The target is the chromosome partition protein Smc from Candidatus Dojkabacteria, or possibly just one domain of it, and the binder is a nanobody (VHH).

Target sequence: MAGAPQIGQLKSEISSAEKQKGAVSNQRSELQKGISQMQDAISSIGSNITRLRSQLSGQIPPEARKQITDQLSKLNNQRKTLQLRLAKAREQLGQTSEAIKGISAGIAARKSALTRLTGQLTRMPMYNREMGTKKG

Starting nanobody: QVQLQESGGGLVQPGGSLRLSCAASGLTHSRYLPSWYRQAPGKERELVATTIGSGTVSQYADSVKGRFTISRDNAKNTVSLQMNSLKPEDTAVYYCNLMRTSSGTVEEYWGQGTQVTVSS

Structure prediction before any mutation:
């Protein structure tokens, strides 16, 4: 029967695409976790910067002023680095989300084709007689 | 007291490979943002690679993309950098960096560095 090899191939392609979707979904979950971690770190750095800047508004010894300005420079550099990493992670997140949409659409299309072909074959007398049951 | 120790540096010919490792001691929490940086003579320290989450998603500098691979082992608190197809331009001191968020603070830790030299 001309349709039986096509049914087997569709099932294989669906199985492969489901595995690929799972892998990309895991990557998306890891990106979401990493984004949350970086957002928390950026927020914490921002709070510390605000606190230290308010200490510069008062009258303070020159040594304390230097310690605060050195720490502010370090915090600002850390924040800049995290903001760049965060922006890249958001871009990667968008890419994984689009990939999942594409894979899901391909799976749905193949499942529809499989249903159509199976229905066509089960109405043929030769198919019912020879093929027996396919694992479902 | 968190301490980071890099290892695996050395001298290698162009096209060769090295694997750097960073072991963290004194770290009681697994939630941190790991990175590798490098500093060539006369240049500013630059970000080379970082990983996000549990280590399945990574970011790389354009100059090393496709050649370097960062990985982490959360259970052992180690971060590694596999460096393939090494070029003389990769010659630098490589530093491990960990950044950890706690309530109202950000903790950042640096290793002492390991030298990588790529030369014929």
């Amino acid at each position: 029967m001309a349709g039986a090899p096509q049914i087997g191939q569709l099932k294989s392609e669906i199985s492969s695409a489901e595995k690929q979707k799972g892998a990309v979904s895991n990557q998306r979950s890891e990106l979401q976790k990493g984004i949350s971690q970086m957002q928390d770190a950026i927020s914490s750095i921002g709070s510390n910067i605000t606190r230290l800047r308010s200490q510069l508004s008062g009258q303070i010894p020159p040594e304390a002023r230097k310690q605060i300005t050195d720490q502010l420079s370090k915090l600002n550099n850390q924040r800049k680095t995290l903001q760049l990493r965060l922006a890249k992670a958001r871009e990667q997140l968008g890419q994984t989300s689009e990939a999942i949409k594409g894979i899901s659409a391909g799976i749905a299309a193949r499942k529809s084709a499989l249903t159509r072909l199976t229905g066509q074959l089960t109405r043929m007398p030769m198919y019912n007689r020879e093929m027996g049951t396919k694992k479902g | 007291q968190v301490q980071l120790q890099e290892s695996g540096g050395g001298l290698v010919q162009p096209g060769g490979s090295l694997r750097l490792s960073c072991a963290a001691s004194g770290l009681t929490h697994s939630r941190y943002l790991p990175s590798w940086y490098r500093q060539a003579p006369g240049k500013e320290r630059e970000l080379v690679a970082t990983t996000i989450g549990s280590g399945t998603v990574s970011q790389y500098a354009d100059s090393v993309k496709g050649r370097f691979t960062i990985s982490r082992d959360n259970a052992k608190n180690t971060v590694s950098l596999q460096m393939n197809s090494l070029k003389p331009e990769d010659t630098a001191v490589y530093y491990c960096n960990l950044m950890r968020t706690s309530s109202g603070t950000v903790e950042e830790y640096w290793g002492q560095g390991t030298q990588v030299t790529v030369s014929s």

The site lay on two helical stretches of the target, Gln27 to Asn48 and Gln78 to Gln92. Numbering is sequential along each chain, with no antibody scheme applied. All structures and outcomes here were computed from models of the interface, not measured.

## Mutant 1: p.Ser30Asn

Binder Ser30, in CDR1, had no consistent contact with the target. With p.Ser30Asn, predicted binding rose above that of the starting design, and this mutant became the incumbent. Asn30 made no consistent contact either, while binder Thr101 loosened from target Ala41 and the binder's Gly104 backbone lost its hydrogen bond to target Asn48. The contacts did not explain the gain.

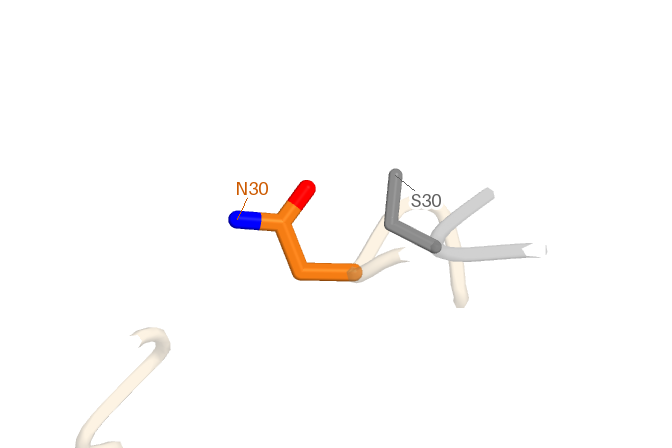
The p.Ser30Asn site, with no target residue near enough to draw; close-ups show old side chains in gray, new ones in orange and target residues in blue. In every panel, a dashed line is a polar contact in that particular model; the discussion ignores those that don't recur across predictions.

## Mutant 2: p.Leu33Ile/p.Met99Leu/p.Gly104Thr

Binder Leu33 (CDR1) rested against target Gln37. In CDR3, Met99 lay against target Leu82, and the Gly104 backbone hydrogen-bonded to target Ser44. Predicted binding strength was far below the incumbent's.

Leu99 still reached target Leu82, but Ile33 only grazed target Gln37 and Arg85, and Thr104 only grazed Ser44. CDR2 also lost contacts with target Leu31, Lys88 and Gln92. Isoleucine and threonine branch close to the backbone, which may have fitted poorly, but no single mutation could be blamed.

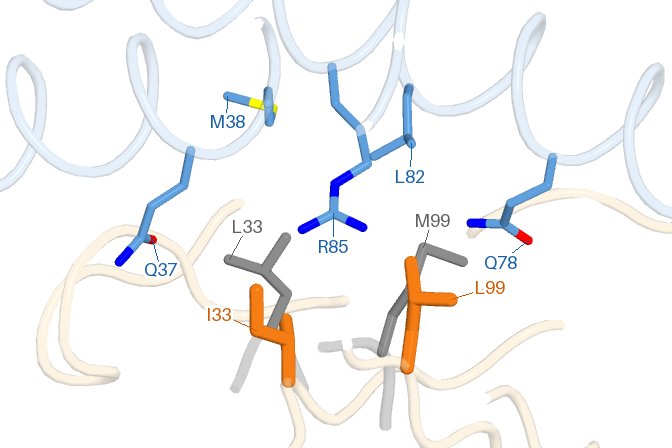
Mutations p.Leu33Ile and p.Met99Leu, with target Gln37, Met38, Gln78, Leu82 and Arg85.

## Mutant 3: p.Thr105Gly

Binder Thr105, in CDR3, only brushed target Ser44. With p.Thr105Gly, the modelled grip was about the same, and the incumbent stayed. Gly105 lightly touched target Ser44 and Asn48, so the threonine side chain had probably contributed little.

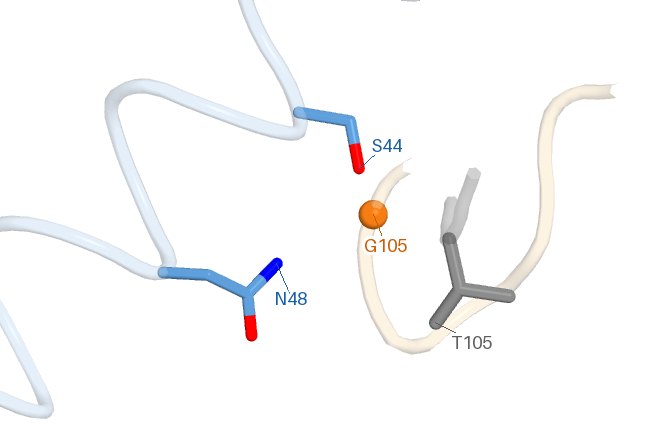
Mutation p.Thr105Gly, with target Ser44 and Asn48.

## Mutant 4: p.Leu33Tyr/p.Ser35Glu/p.Gln59Glu

Binder Leu33 contacted target Gln37, and Ser35 (CDR1) hydrogen-bonded to target Arg85. Gln59 (CDR2) lay against target Lys88 and hydrogen-bonded to target Gln92 and the Arg85 backbone. Binding dropped sharply in the model, and the mutant was discarded.

The nanobody could not be placed reliably, so there were no new contacts to interpret. Glutamates near arginine and lysine look attractive on paper, but together these mutations may have disrupted too much around target Arg85.

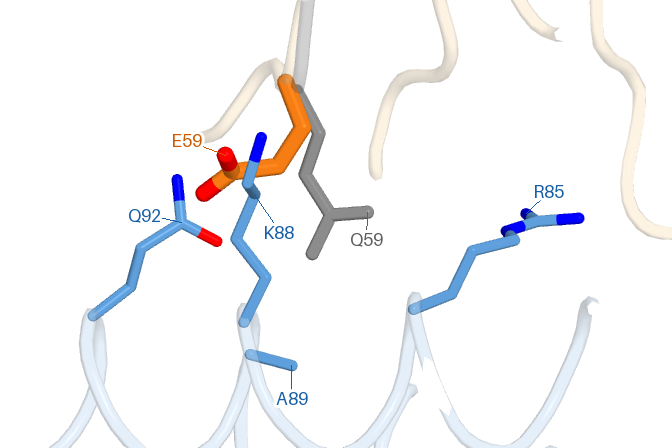
Mutation p.Gln59Glu laid onto the incumbent's pose, with target Arg85, Lys88, Ala89 and Gln92.

## Mutant 5: p.Gly55Ile

Binder Gly55, in CDR2, made only glancing contact with target Glu30. The mutant's computed binding strength was much lower than the incumbent's.

Ile55 found no lasting partner. Binder Leu47 and Thr50 lost their contacts with target Arg85, although binder Tyr37 gained a hydrogen bond to it. Glycine permits backbone angles that isoleucine resists, so the loop may have been strained.

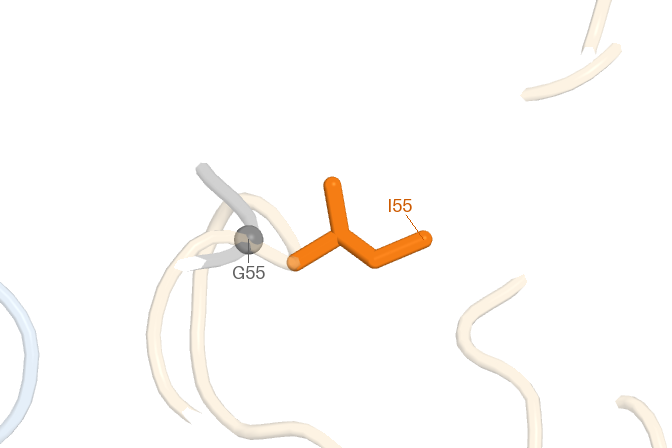
The p.Gly55Ile site, with no target residue near enough to draw.

## Mutant 6: p.Gly104Arg

Binder Gly104 hydrogen-bonded to target Ser44 through its backbone. With arginine there, the nanobody was predicted to hold on about equally well, and the incumbent stood.

The Arg104 backbone bonded to target Asn48 instead, the binder's Thr105 backbone took over Ser44, and binder Thr50 lost its hydrogen bond to target Arg85. The long side chain apparently added nothing useful.

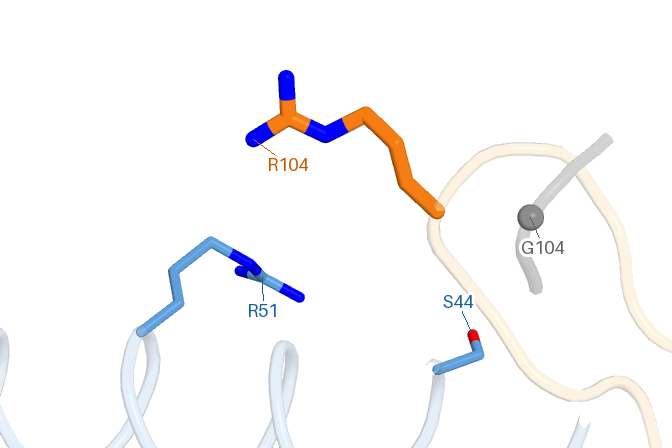
Mutation p.Gly104Arg, with target Ser44 and Arg51.

## Mutant 7: p.Gly104Tyr

Tyrosine next replaced the same glycine, whose backbone bonded to target Ser44. Binding held steady in the model, and the mutation was not kept. Tyr104 preserved that bond without adding contacts, suggesting room for a ring but no reward for it.

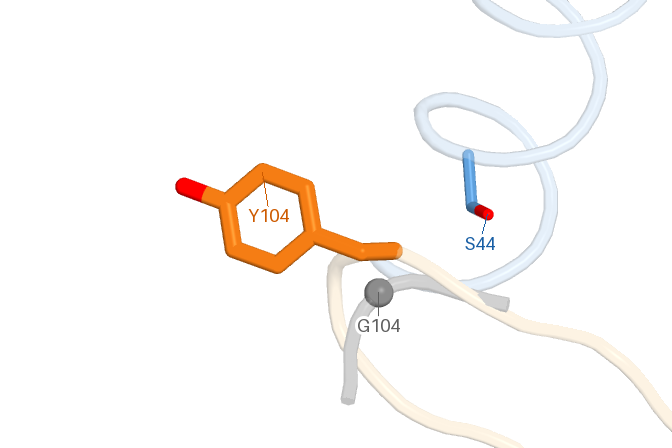
Mutation p.Gly104Tyr, with target Ser44.

## Mutant 8: p.Ile52His

Binder Ile52, in CDR2, nestled against target Leu31. Predicted affinity for the histidine mutant fell far short of the incumbent's.

His52 lay against target Gly34 and Met38 instead, and binder Gln59 lost its hydrogen bond to the target's Arg85 backbone. A flat, polar ring was probably a poor substitute for an aliphatic side chain on this hydrophobic patch.

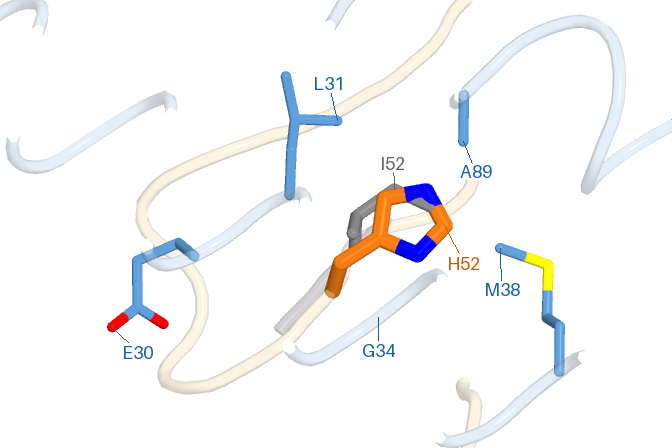
Mutation p.Ile52His, with target Glu30, Leu31, Gly34, Met38 and Ala89.

## Mutant 9: p.Gly104Lys

Binder Gly104 again started with its backbone bond to target Ser44. With lysine, the modelled grip was weaker, so the glycine stayed. Lys104 retained that bond, leaving the decline unexplained. Positive charge alone was an unlikely cause, since arginine had been tolerated.

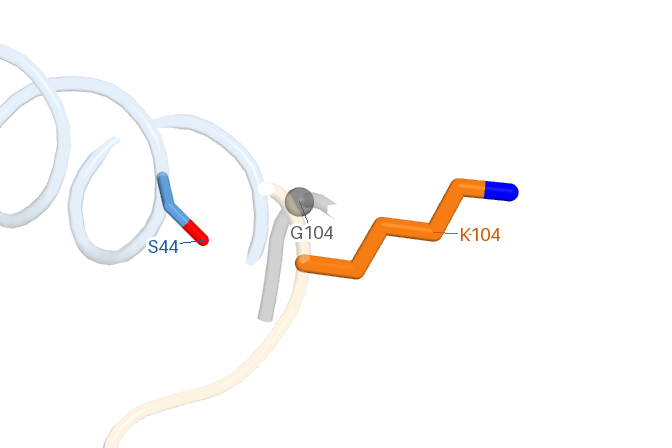
Mutation p.Gly104Lys, with target Ser44.

## Mutant 10: p.Gly53Asp

Binder Gly53, in CDR2, just skimmed target Glu30. When aspartate was tried, computed binding fell steeply, and the incumbent remained.

Asp53 formed a salt bridge with target Lys33 but also sat near the negatively charged target Glu30. The binder's Ser54 backbone lost its hydrogen bond to Glu30, and binder Gln59 lost its bond to target Gln92. Repulsion and a disturbed loop plausibly outweighed both that salt bridge and another gained between binder Asp62 and target Lys88.

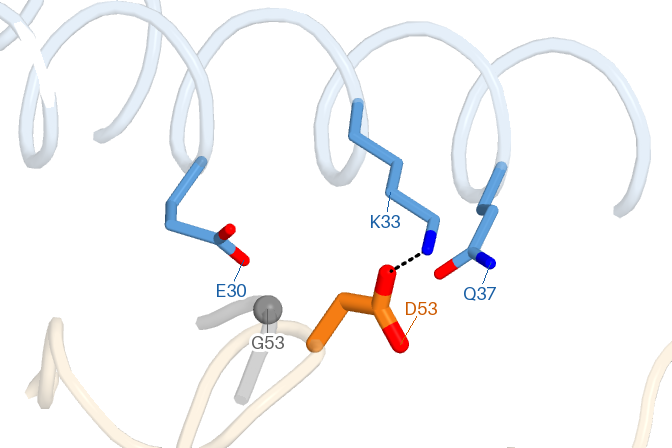
Mutation p.Gly53Asp, with target Glu30, Lys33 and Gln37.

## Mutant 11: p.Leu33Phe

Binder Leu33 leaned on target Gln37. Predicted binding strength for the phenylalanine mutant exceeded the incumbent's, and it took over, carrying Asn30 along.

Phe33 kept target Gln37 and extended to Met38 and Ala41. Hydrogen bonds also appeared from binder Tyr37 to target Arg85 and from binder Thr105 to target Asn48. The ring likely covered nonpolar surface that leucine had left open. The earlier tyrosine at this position had come with other mutations, so it was no clean test of a ring.

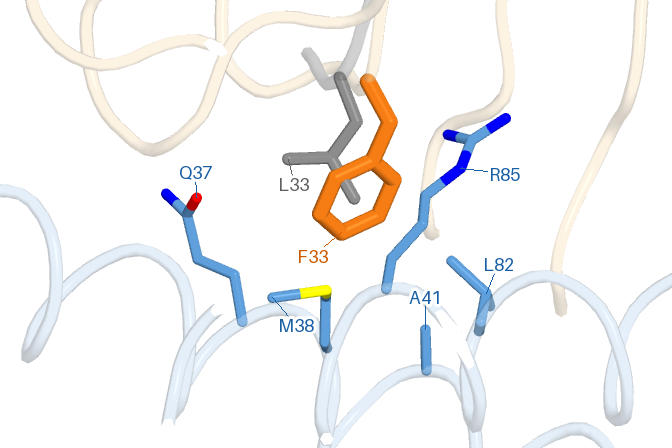
Mutation p.Leu33Phe, with target Gln37, Met38, Ala41, Leu82 and Arg85.

## Mutant 12: p.Gly104Arg with Phe33 present

In the new incumbent, binder Gly104 only brushed target Ser44 and Asn48. With arginine, the predicted grip was essentially unchanged, and the mutation was left out. As before, the backbones of binder Arg104 and Thr105 bonded to target Asn48 and Ser44 respectively, with no evident help from the arginine side chain.

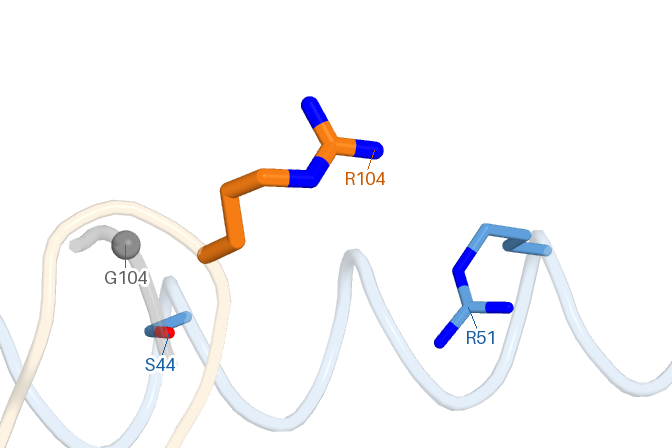
Mutation p.Gly104Arg in the Phe33 background, with target Ser44 and Arg51.

## Mutant 13: p.Ser35Trp

Binder Ser35 hydrogen-bonded to target Arg85. With tryptophan in its place, modelled binding dropped drastically, and the mutant was set aside. No trustworthy binding pose emerged. The bulky indole probably could not fit where serine met the arginine.

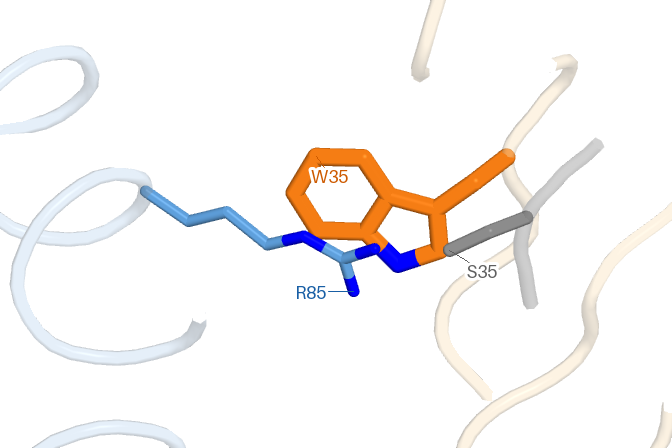
Mutation p.Ser35Trp, with target Arg85.

## Mutant 14: p.Ser35Glu

This time glutamate alone replaced binder Ser35, the hydrogen-bond partner of target Arg85. Computed binding strength was lower than the incumbent's, so serine was retained.

Glu35 did form a salt bridge with target Arg85, but binder Thr105 and Glu108 lost their hydrogen bonds to target Asn48 and Gln78. Taken with the tryptophan result, this suggested a tight spot where extra size cost more than a matching charge repaid.

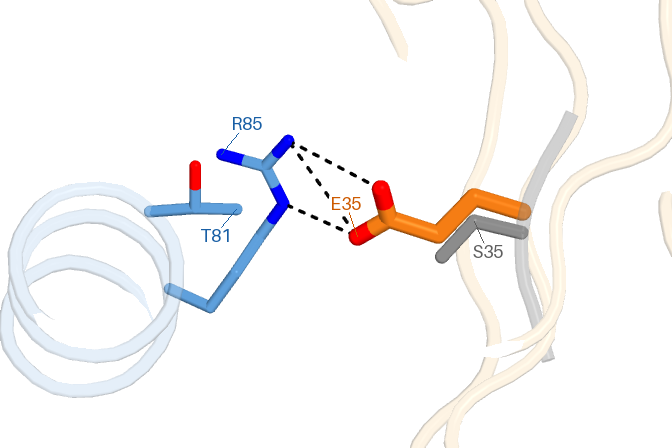
Mutation p.Ser35Glu, with target Thr81 and Arg85.

## Mutant 15: p.Phe33Ser/p.Gln59Trp/p.Val106Met

Binder Phe33 covered target Gln37, Met38 and Ala41. Gln59 contacted target Lys88 and bonded to Gln92 and the Arg85 backbone, while Val106 (CDR3) sat against target Ala41 and Ile45. With all three replaced, the predicted grip was far weaker, and the incumbent held.

The nanobody shifted on the target. Ser33 barely reached target Arg85, Trp59 kept target Lys88 but now hydrogen-bonded to Glu91, and Met106 lay against target Gln78, Thr81 and Leu82. Lost packing around target Ala41 may have mattered, though the individual effects could not be separated.

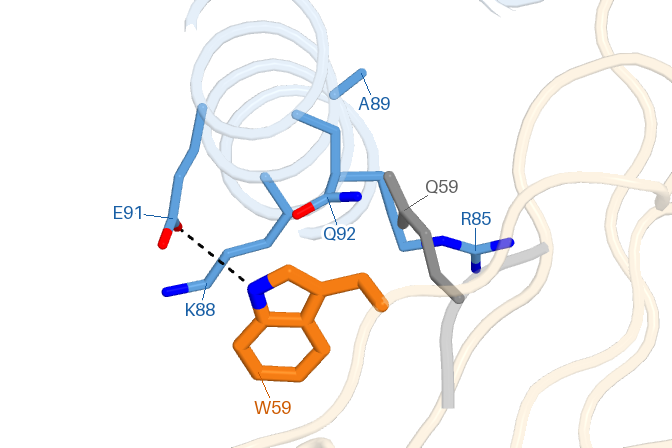
Mutation p.Gln59Trp, with target Arg85, Lys88, Ala89, Glu91 and Gln92.

## Mutant 16: p.Tyr32Met/p.Ser58Ala/p.Thr101Leu

Binder Tyr32 (CDR1) had no consistent target contact, Ser58 (CDR2) bonded to target Gln92 through its backbone, and Thr101 (CDR3) grazed target Ala41. Binding rose in the model, and this mutant became the incumbent.

Met32 likewise stayed clear of the target, Ala58 kept the backbone bond, and Leu101 settled against target Asp40 and Ala41. Binder Arg31 gained a salt bridge with target Asp40, and Phe33 reached target Leu82, although Thr105 lost its bond to target Asn48. Leucine's larger nonpolar side chain was a plausible contributor, but none of these mutations was tested alone.

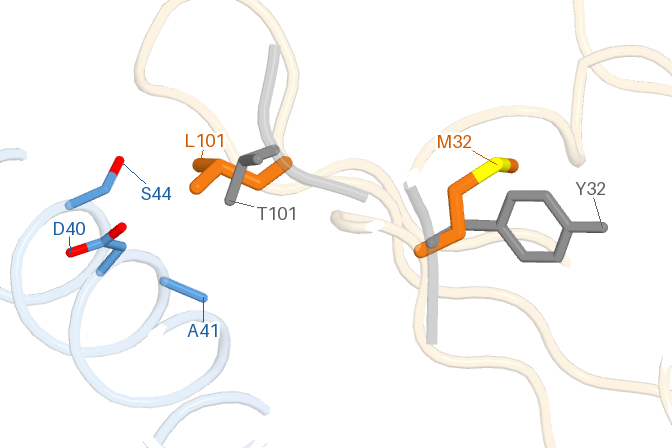
Mutations p.Thr101Leu and p.Tyr32Met, with target Asp40, Ala41 and Ser44.

## The resulting design

The best design overall was p.Ser30Asn/p.Tyr32Met/p.Leu33Phe/p.Ser58Ala/p.Thr101Leu. It was predicted to bind far better than the starting nanobody, with a confidently modelled interface.

Final sequence: QVQLQESGGGLVQPGGSLRLSCAASGLTHNRMFPSWYRQAPGKERELVATTIGSGTVAQYADSVKGRFTISRDNAKNTVSLQMNSLKPEDTAVYYCNLMRLSSGTVEEYWGQGTQVTVSS

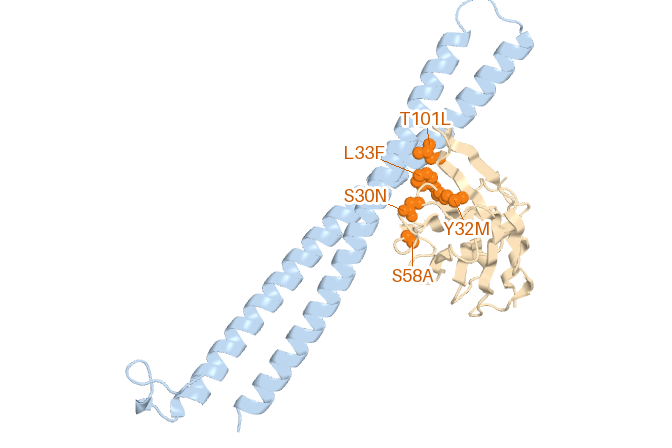
The whole final complex, with the target in pale blue, the binder in pale orange and side chains that differ from the start as orange spheres.

## What this target wants

The predictions favored nonpolar packing along the helices: phenylalanine at binder position 33 against target Gln37, Met38, Ala41 and Leu82, and isoleucine at 52 against target Leu31. Binder Met99, Leu101 and Val106 extended that packing, though their individual worth was not established.

Around target Arg85, the models favored a small, neutral hydrogen-bonding residue at binder position 35, supported by binder Tyr37, Thr50 and Gln59. At the edges, binder Ser54, Arg31 and Glu108 paired with target Glu30, Asp40 and Gln78 respectively. Binder positions 58 and 104 hydrogen-bonded through their backbones, and no replacement improved on Gly104. Asn30 was favored for reasons the contacts did not reveal.

The predictions argued against bulk at binder position 35, histidine at 52, lysine at 104, and giving up the CDR2 glycines for aspartate at 53 or isoleucine at 55. They also gave no support to adding a salt bridge at the expense of the surrounding fit.